# Shaping a nanobody against a Rhodoblastus periplasmic protein-like protein

The surface this nanobody covers is mostly helical, with loops at its edges and a mix of charged, polar and hydrophobic side chains. It belongs to the target, a periplasmic protein-like protein from Rhodoblastus.

Target sequence: MLSRSLGLISLGALAAGALVATQAQAMTFRLESLGGACRGGCPMAIVAEGQITNSTPHDFLAFLRENGANRDLRTVVFLNSEGGYVVASMELGQIFRRIGAATVVARLAPSAGRGGRFLSAHCLSACVYAFMGGRKRVAPQGSSLGIHRMFANQVTDAGAFGDGAVVRRYDNGSMAAHLMAYSVRMGVSSDLIRTAEHISSSTLHMVTPSEMTRWRLASRVF

Starting binder sequence: EVQLLESGGGEVQPGGSLRLSCAASGFDFEDYRMSWYRQAPGKQREWVSTIFLFDRTLYAESVKGRFTISRDNAKNTLYLQMSSLRAEDTAVYYCAKMNPRATSGGFRPEDHDYWGQGTLVTVKP

Here is the predicted structure of the unmutated complex.
């Protein structure tokens, strides 16, 4: 009966753990096996879950070094993220591009390689800019990509005297211009950015299948 | 041990140019965002510029168009090319390594966990 008790305790104790999980957890990285009939080696599957923080690009580089980077193997990054810091997300995306990774919006069931079970996931807000870095980009049915305006949230920092003024004054230009240039470099239409600029940061626009195609953002199939 | 050593400061006439260097050691230089700050006598330390991974750059409005931050990862060296120098650019210039856990993206001194000793730039009146 302990397994059921943990389920009910989750309303109390797991609810404290699950409700405390309203604090976004920083993105973590782990290896998973995809399984299946691999010739000469399976792709290196990396599961990336959580919020993209300023440390996330550094953490990913450290993860790659620590895991010996089977550099002869192709890499697939499975993203599940509600977003985070947009500049860090672009840095993460450029690392994905440099290593030639595919990006997929999905979760892997434990031992997914035994059954090939993918679970739906989401890639929202700043996550989309990391996702763009994949050389192949997939958002399977059931998974979602969501966008909204990024600039208001970053400019409205409640900085006191130096902090607030510094943040606003240090922008080399419109963040929209930076995101548009980035998206074009990643092969994604800058119309995505223009659309996102009109979506309040308090809401999300879920990217439709037709928008995925029109913007060259993602396919629905591997 | 992390070390940052600035060089290239000196005296220069208004309108002149200088190139500052910051030799870095003790960490994987290319994995970190790096900044230049400056401090004029009697003033608070002021952010000048930050270079991010993959060479994205940001500048303080007061130096935009005149200063260029760059890095050479093979030499573990950060640079600040300064041109069109003015009297108000007179300051001690500091190289700083950004703390990867920083929350504001390099705009505040507390976003940086290691600093050099600084190099003096004097622009004659």
């Amino acid at each position: 009966m302990l397994s059921r008790s943990l389920g009910l305790i989750s309303l109390g104790a797991l609810a404290a753990g699950a409700l405390v999980a309203t604090q976004a957890q920083a993105m973590t990285f782990r290896l998973e096996s995809l399984g299946g009939a691999c010739r000469g080696g399976c792709p290196m599957a990396i599961v990336a879950e959580g919020q993209i923080t300023n440390s996330t690009p550094h953490d990913f580089l450290a993860f790659l070094r620590e895991n010996g980077a089977n550099r002869d193997l192709r890499t697939v990054v499975f993203l599940n993220s509600e977003g985070g810091y947009v500049v860090a997300s672009m840095e993460l995306g450029q690392i994905f591009r440099r290593i030639g990774a595919a990006t997929v919006v999905a979760r892997l069931a434990p031992s997914a390689g035994r059954g090939g079970r993918f679970l739906s996931a989401h890639c929202l807000s700043a996550c989309v800019y990391a996702f763009m870095g994949g050389r192949k980009r997939v958002a399977p049915q059931g998974s979602s990509l969501g966008i909204h305006r990024m600039f208001a949230n970053q400019v409205t920092d409640a900085g006191a005297f130096g902090d607030g003024a510094v943040v606003r004054r240090y922008d080399n230009g419109s963040m929209a211009a930076h995101l548009m240039a980035y998206s074009v470099r990643m092969g994604v239409s800058s119309d995505l950015i223009r659309t996102a600029e009109h979506i309040s940061s308090s809401t999300l626009h879920m990217v439709t299948p037709s928008e995925m195609t029109r913007w060259r953002l993602a396919s629905r199939v591997f | 041990e992390v070390q940052l050593l600035e060089s290239g400061g000196g005296e220069v006439q208004p309108g002149g140019s200088l190139r500052l260097s910051c030799a870095a050691s003790g960490f994987d230089f290319e994995d970190y965002r790096m900044s230049w700050y400056r401090q004029a006598p009697g003033k608070q330390r002021e952010w000048v510029s930050t270079i991010f991974l993959f060479d994205r750059t940001l500048y303080a409005e007061s130096v935009k168009g005149r200063f260029t931050i760059s890095r050479d990862n093979a030499k573990n060296t950060l640079y600040l090319q300064m041109s069109s120098l003015r009297a108000e650019d007179t300051a001690v210039y500091y190289c700083a390594k950004m703390n990867p856990r920083a929350t504001s993206g390099g705009f505040r001194p507390e976003d940086h966990d290691y600093w050099g000793q600084g190099t003096l730039v004097t622009v004659k009146p």

Nothing here is measured: all structures and outcomes are computed predictions. Residues are numbered sequentially along each chain, not by an antibody scheme. Each variant is compared with the parent sequence, the best design up to that point, and every substitution is in the binder.

## CDR2 and the target helix around E91

Binder F54 in CDR2 rests against target Q94, I95 and R98, while G105 in CDR3 grazes target N54. If F54L+G105Q were adopted, would it be worth keeping?

Result: No, predicted binding declines, and the parent sequence stays. The variant has no reliable modelled placement, so its contacts are unknown. Leucine may cover this patch less well than a broad ring, but the added glutamine could also be responsible.

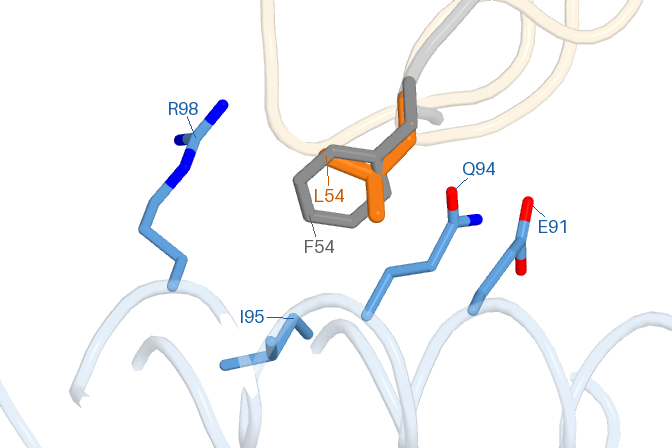
F54L, laid onto the parent's pose near target E91, Q94, I95 and R98, with the old side chain gray, the new one orange and target residues blue. Each close-up shows one of several predicted models, with close polar atoms joined by dashes; the text follows the consensus of the predictions, so the two can differ.

Binder L58 in CDR2 makes no lasting contact with the target. Is the L58F variant a gain or a loss for binding?

Result: A predicted gain, and L58F enters the parent sequence. F58 now lies against target V87. The larger ring probably reaches a hydrophobic surface that leucine falls short of, shielding it from water.

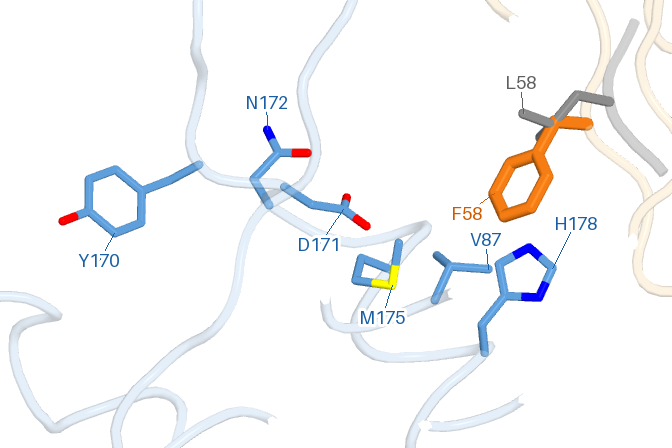
L58F with target V87, Y170, D171, N172, M175 and H178.

Binder E30 in CDR1 has no regular partner on the target, and G105 only brushes target N54. If the binder carried E30V+G105D, would its binding get stronger?

Result: No, predicted binding stays about the same, and neither substitution is kept. V30 also finds no partner, while D105 skims target N54, Y85 and A152. The binder shifts, bringing its F54 against target E91. These glancing and rearranged contacts appear to add little overall.

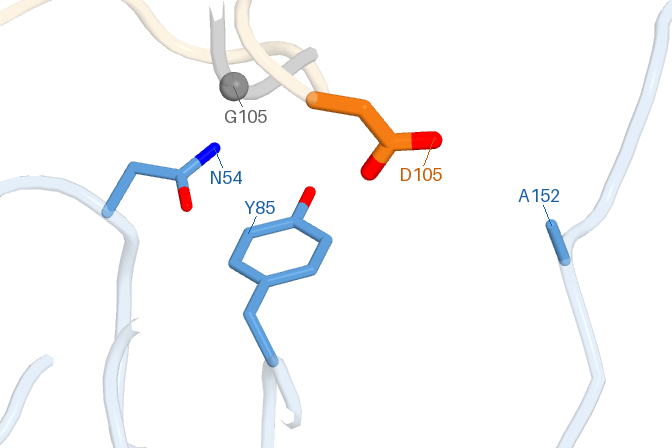
G105D with target N54, Y85 and A152.

Binder L53 in CDR2 sits against target E91 and hydrogen-bonds to it through the backbone. Is binding diminished in the L53F variant?

Result: Yes, predicted binding is greatly diminished, so leucine stays. F53 keeps both interactions and reaches target P57, and binder R33 gains a hydrogen bond to the backbone of target N54. These contacts do not explain the loss. The binder does move, suggesting that the ring fits only at a cost to the wider interface.

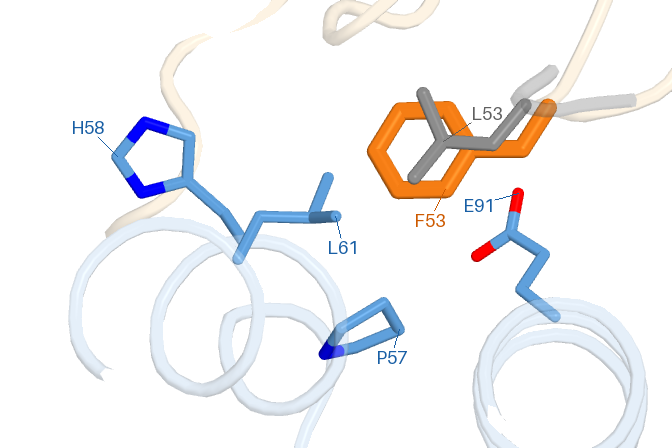
L53F with target P57, H58, L61 and E91.

Alongside binder L53 on target E91, the CDR3 residue T103 makes backbone hydrogen bonds with target N54 and Y85. If L53I+T103A is introduced, does binding go down?

Result: Yes, it is predicted to drop sharply, and the pair is set aside. No dependable pose emerges. Isoleucine branches closer to the backbone than leucine and might disturb the hydrogen bond to target E91, although its effect cannot be separated from that of T103A.

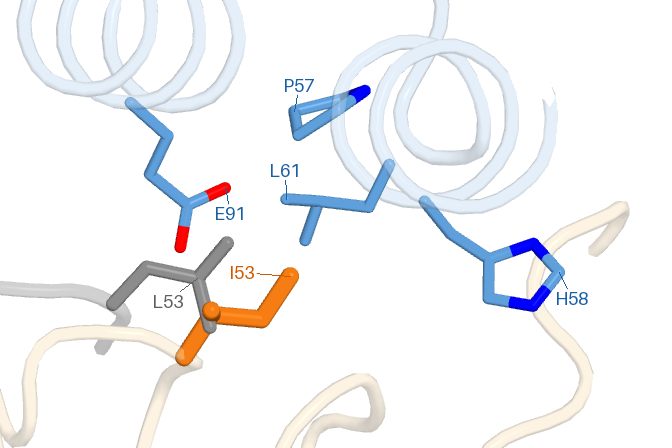
L53I with target P57, H58, L61 and E91.

## The three binder loops around target N54, H58 and V87

Binder F52 in CDR2 covers target V87 and E91, while M98 in CDR3 just reaches target N54. Would F52Y+M98A be worth keeping for binding purposes?

Result: Yes, predicted binding improves, and both substitutions join the parent sequence. Y52 covers the same two residues, A98 has no persistent target contact, and binder R33 adds a hydrogen bond to the backbone of target N54. Tyrosine preserves the aromatic packing, and the smaller alanine may let R33 settle better, but neither can be credited alone.

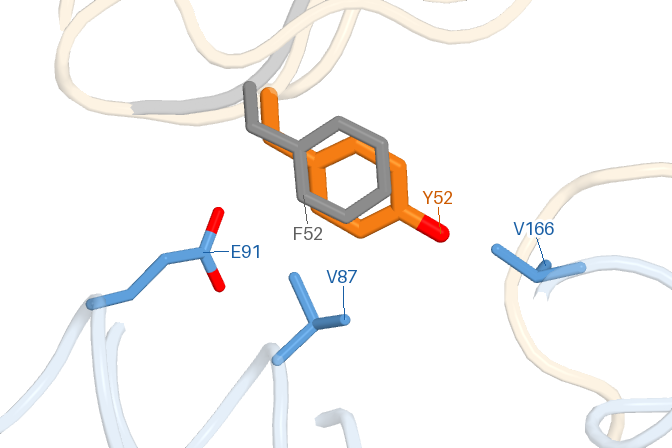
F52Y with target V87, E91 and V166.

Binder Y32 in CDR1 leans on target H58 and hydrogen-bonds to it, and F107 in CDR3 lies against target V166. Does Y32H+F107Y amount to a gain or a loss?

Result: Seemingly a gain in computed binding, and both are carried forward. H32 only grazes target H58, and Y107 lightly meets target A158, so the local contacts do not account for it. The binder shifts, and its D28 regains a salt bridge with target R65 that the starting design also has. The benefit may come from this repositioning.

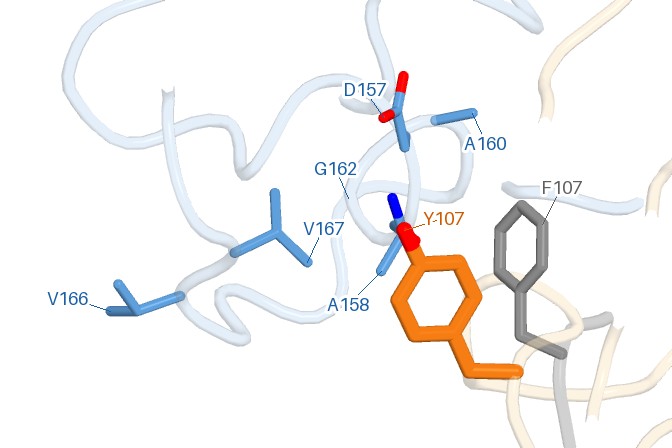
F107Y with target D157, A158, A160, G162, V166 and V167.

Binder R33 in CDR1 forms a salt bridge with target E91 and hydrogen bonds with target N54, including its backbone. Binder Y107 brushes target A158. Would R33L+Y107N make binding stronger?

Result: No, it is predicted to weaken greatly, and the parent sequence stands. The variant cannot be placed with confidence. Leucine has neither arginine's charge nor its side-chain hydrogen-bond donors, so losing the link between target N54 and E91 is the likelier cause, though Y107N may contribute.

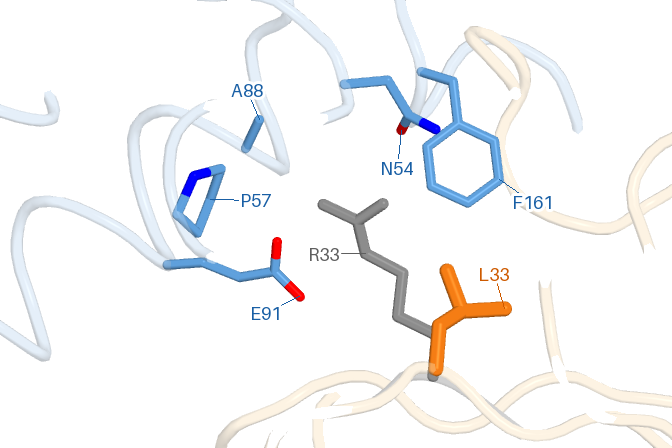
R33L, laid onto the parent's pose, with target N54, P57, A88, E91 and F161.

Binder Y52 rests on target V87 and E91, while G105 now has no consistent target contact. Is binding diminished with Y52L+G105H?

Result: Yes, modelled binding is much diminished, and the variant is dropped. L52 keeps target V87 but loses E91, and H105 presses against target Y85 and V87. The binder moves, and its F58 comes off V87. Position 52 may need a ring to span both partners, or the histidine may displace the binder.

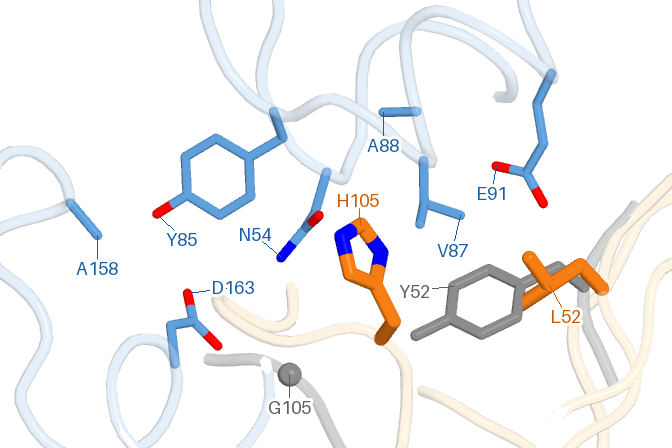
Y52L+G105H with target N54, Y85, V87, A88, E91, A158 and D163.

## CDR2 between target E91 and H178

Binder L53 meets target E91 through packing and a backbone hydrogen bond, while T57 in CDR2 skims target H178. If L53G+T57N is introduced, does binding fall?

Result: Yes, predicted binding falls steeply, so neither substitution is retained. The model gives no trustworthy arrangement of the complex. Glycine removes the packing side chain and makes the backbone more flexible, which could unsettle CDR2. The share due to T57N is unknown.

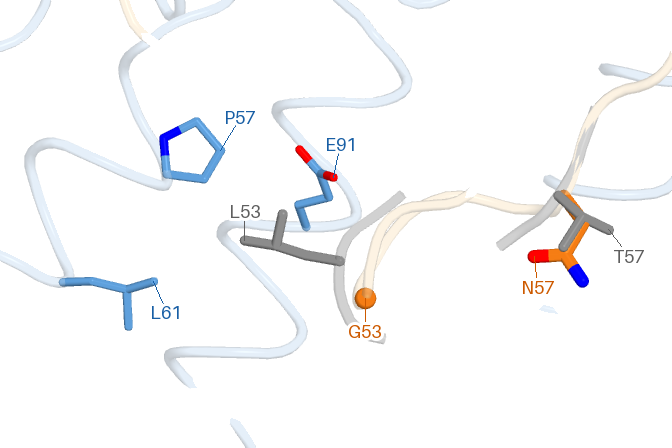
L53G+T57N, laid onto the parent's pose, with target P57, L61 and E91.

Binder F54 covers target Q94, I95 and R98. Nearby in CDR2, R56 lies along target M90 and H178 and hydrogen-bonds to the histidine. Would F54W+R56W be worth adopting?

Result: No, predicted binding declines severely, and the parent sequence is unchanged. W54 keeps target Q94 and R98 but loses I95, while W56 meets M90 and H178 without the hydrogen bond. The pose changes, and binder F58 loses target H178. Two bulky indoles are probably more than this stretch can seat.

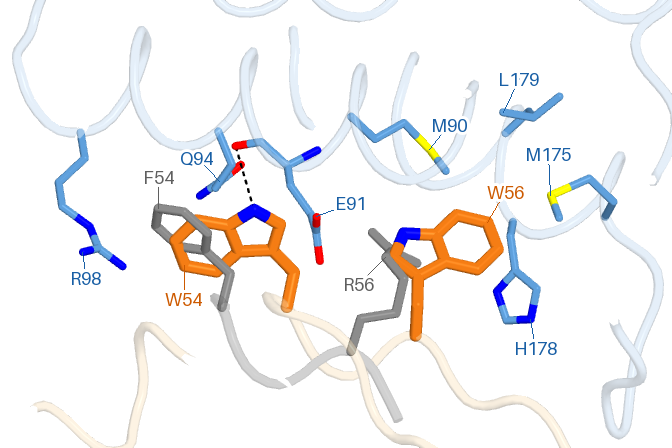
F54W+R56W with target M90, E91, Q94, R98, M175, H178 and L179.

Binder R56 has its contacts with target M90 and H178, and binder F58 by now spans target V87, M175 and H178. Is R56Y+F58K a gain or a loss?

Result: A predicted loss, so it is not carried forward. In a shifted pose, Y56 sits against target V87, M175 and H178, and K58 turns to target L11. Tyrosine seems to take over the patch that F58 vacates, but arginine's hydrogen bond and M90 contact are gone, which may explain the net cost.

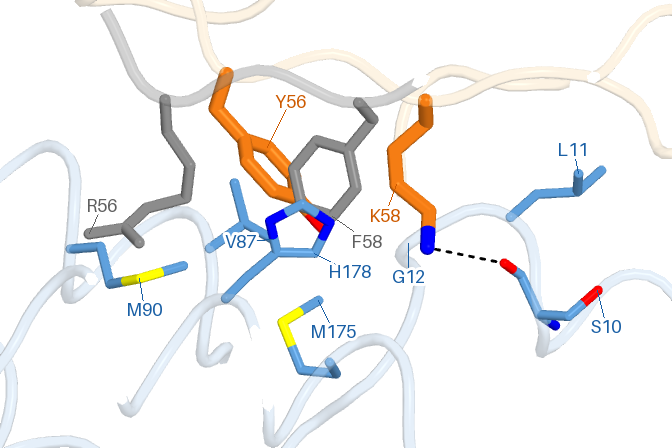
R56Y+F58K with target S10, L11, G12, V87, M90, M175 and H178.

## The target stretch from N54 to R65

Binder A102 in CDR3 lightly touches target N54, and binder L53 retains its packing and backbone hydrogen bond with target E91. Does L53Y+A102Y diminish binding?

Result: Yes, by a large predicted margin, and the variant is discarded. No pose is certain enough to show contacts. The outcome resembles that of L53F, consistent with a ring fitting poorly at position 53, though the bulk added at 102 could also interfere.

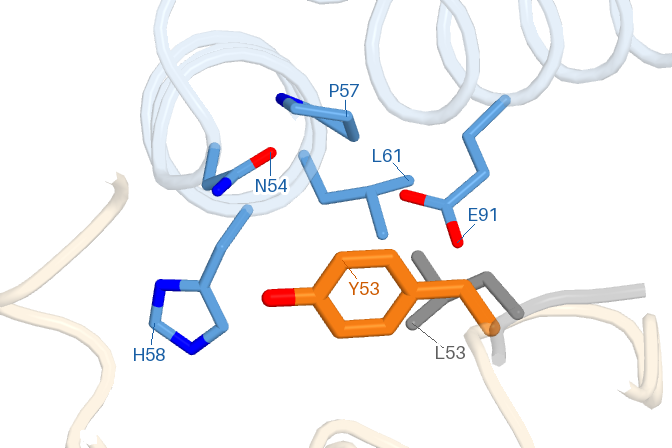
L53Y with target N54, P57, H58, L61 and E91.

Binder D31 in CDR1 touches target L61 and forms a salt bridge with target R65, while P100 in CDR3 nestles against target H58. If the binder carried D31S+P100S, would binding strengthen?

Result: No, it is expected to weaken markedly, and both parent residues stay. The binder's position is left unresolved. Serine cannot replace aspartate's charge or proline's rigid, nonpolar ring, so either substitution could loosen the hold on this helix.

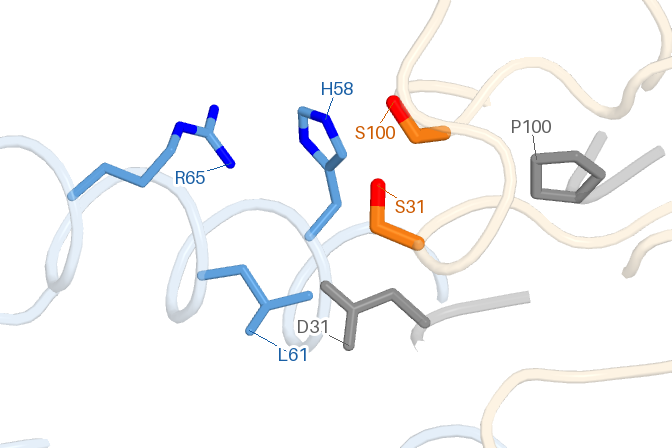
D31S+P100S with target H58, L61 and R65.

## The whole interface

The best design carries Y32H+F52Y+L58F+M98A+F107Y. It has a confidently modelled interface and is predicted to bind far better than the start.

Final binder sequence: EVQLLESGGGEVQPGGSLRLSCAASGFDFEDHRMSWYRQAPGKQREWVSTIYLFDRTFYAESVKGRFTISRDNAKNTLYLQMSSLRAEDTAVYYCAKANPRATSGGYRPEDHDYWGQGTLVTVKP

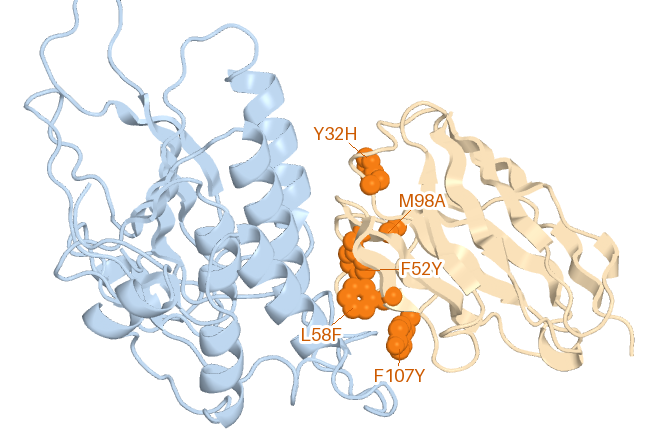
The whole final complex, with the target pale blue, the binder pale orange and side chains that differ from the start as orange spheres.

What does this target want from a binder?

The predictions favor a closely fitted CDR2: an aromatic ring at binder position 52 over target V87 and E91, leucine at 53 against E91, and phenylalanine at 54 over Q94, I95 and R98. Arginine at 56 suits target M90 and H178. Phenylalanine at 58, over target V87, M175 and H178, is the one gain traced to a single substitution.

Around this core, they favor complementary charges in CDR1, with binder R33 joining target E91 and N54, and binder D28 and D31 pairing with target R65. In CDR3, P100 supplies packing against target H58, and T103 a backbone hydrogen bond with target Y85.

They disfavor replacing binder L53, most clearly with phenylalanine. On the evidence of paired substitutions, they also argue against removing the rings at 52, 54 or 58, placing tryptophans at both 54 and 56, or giving up D31, R33 or P100. No variant that enlarges binder G105 improves predicted binding, and added contacts alone are a poor guide to a better design.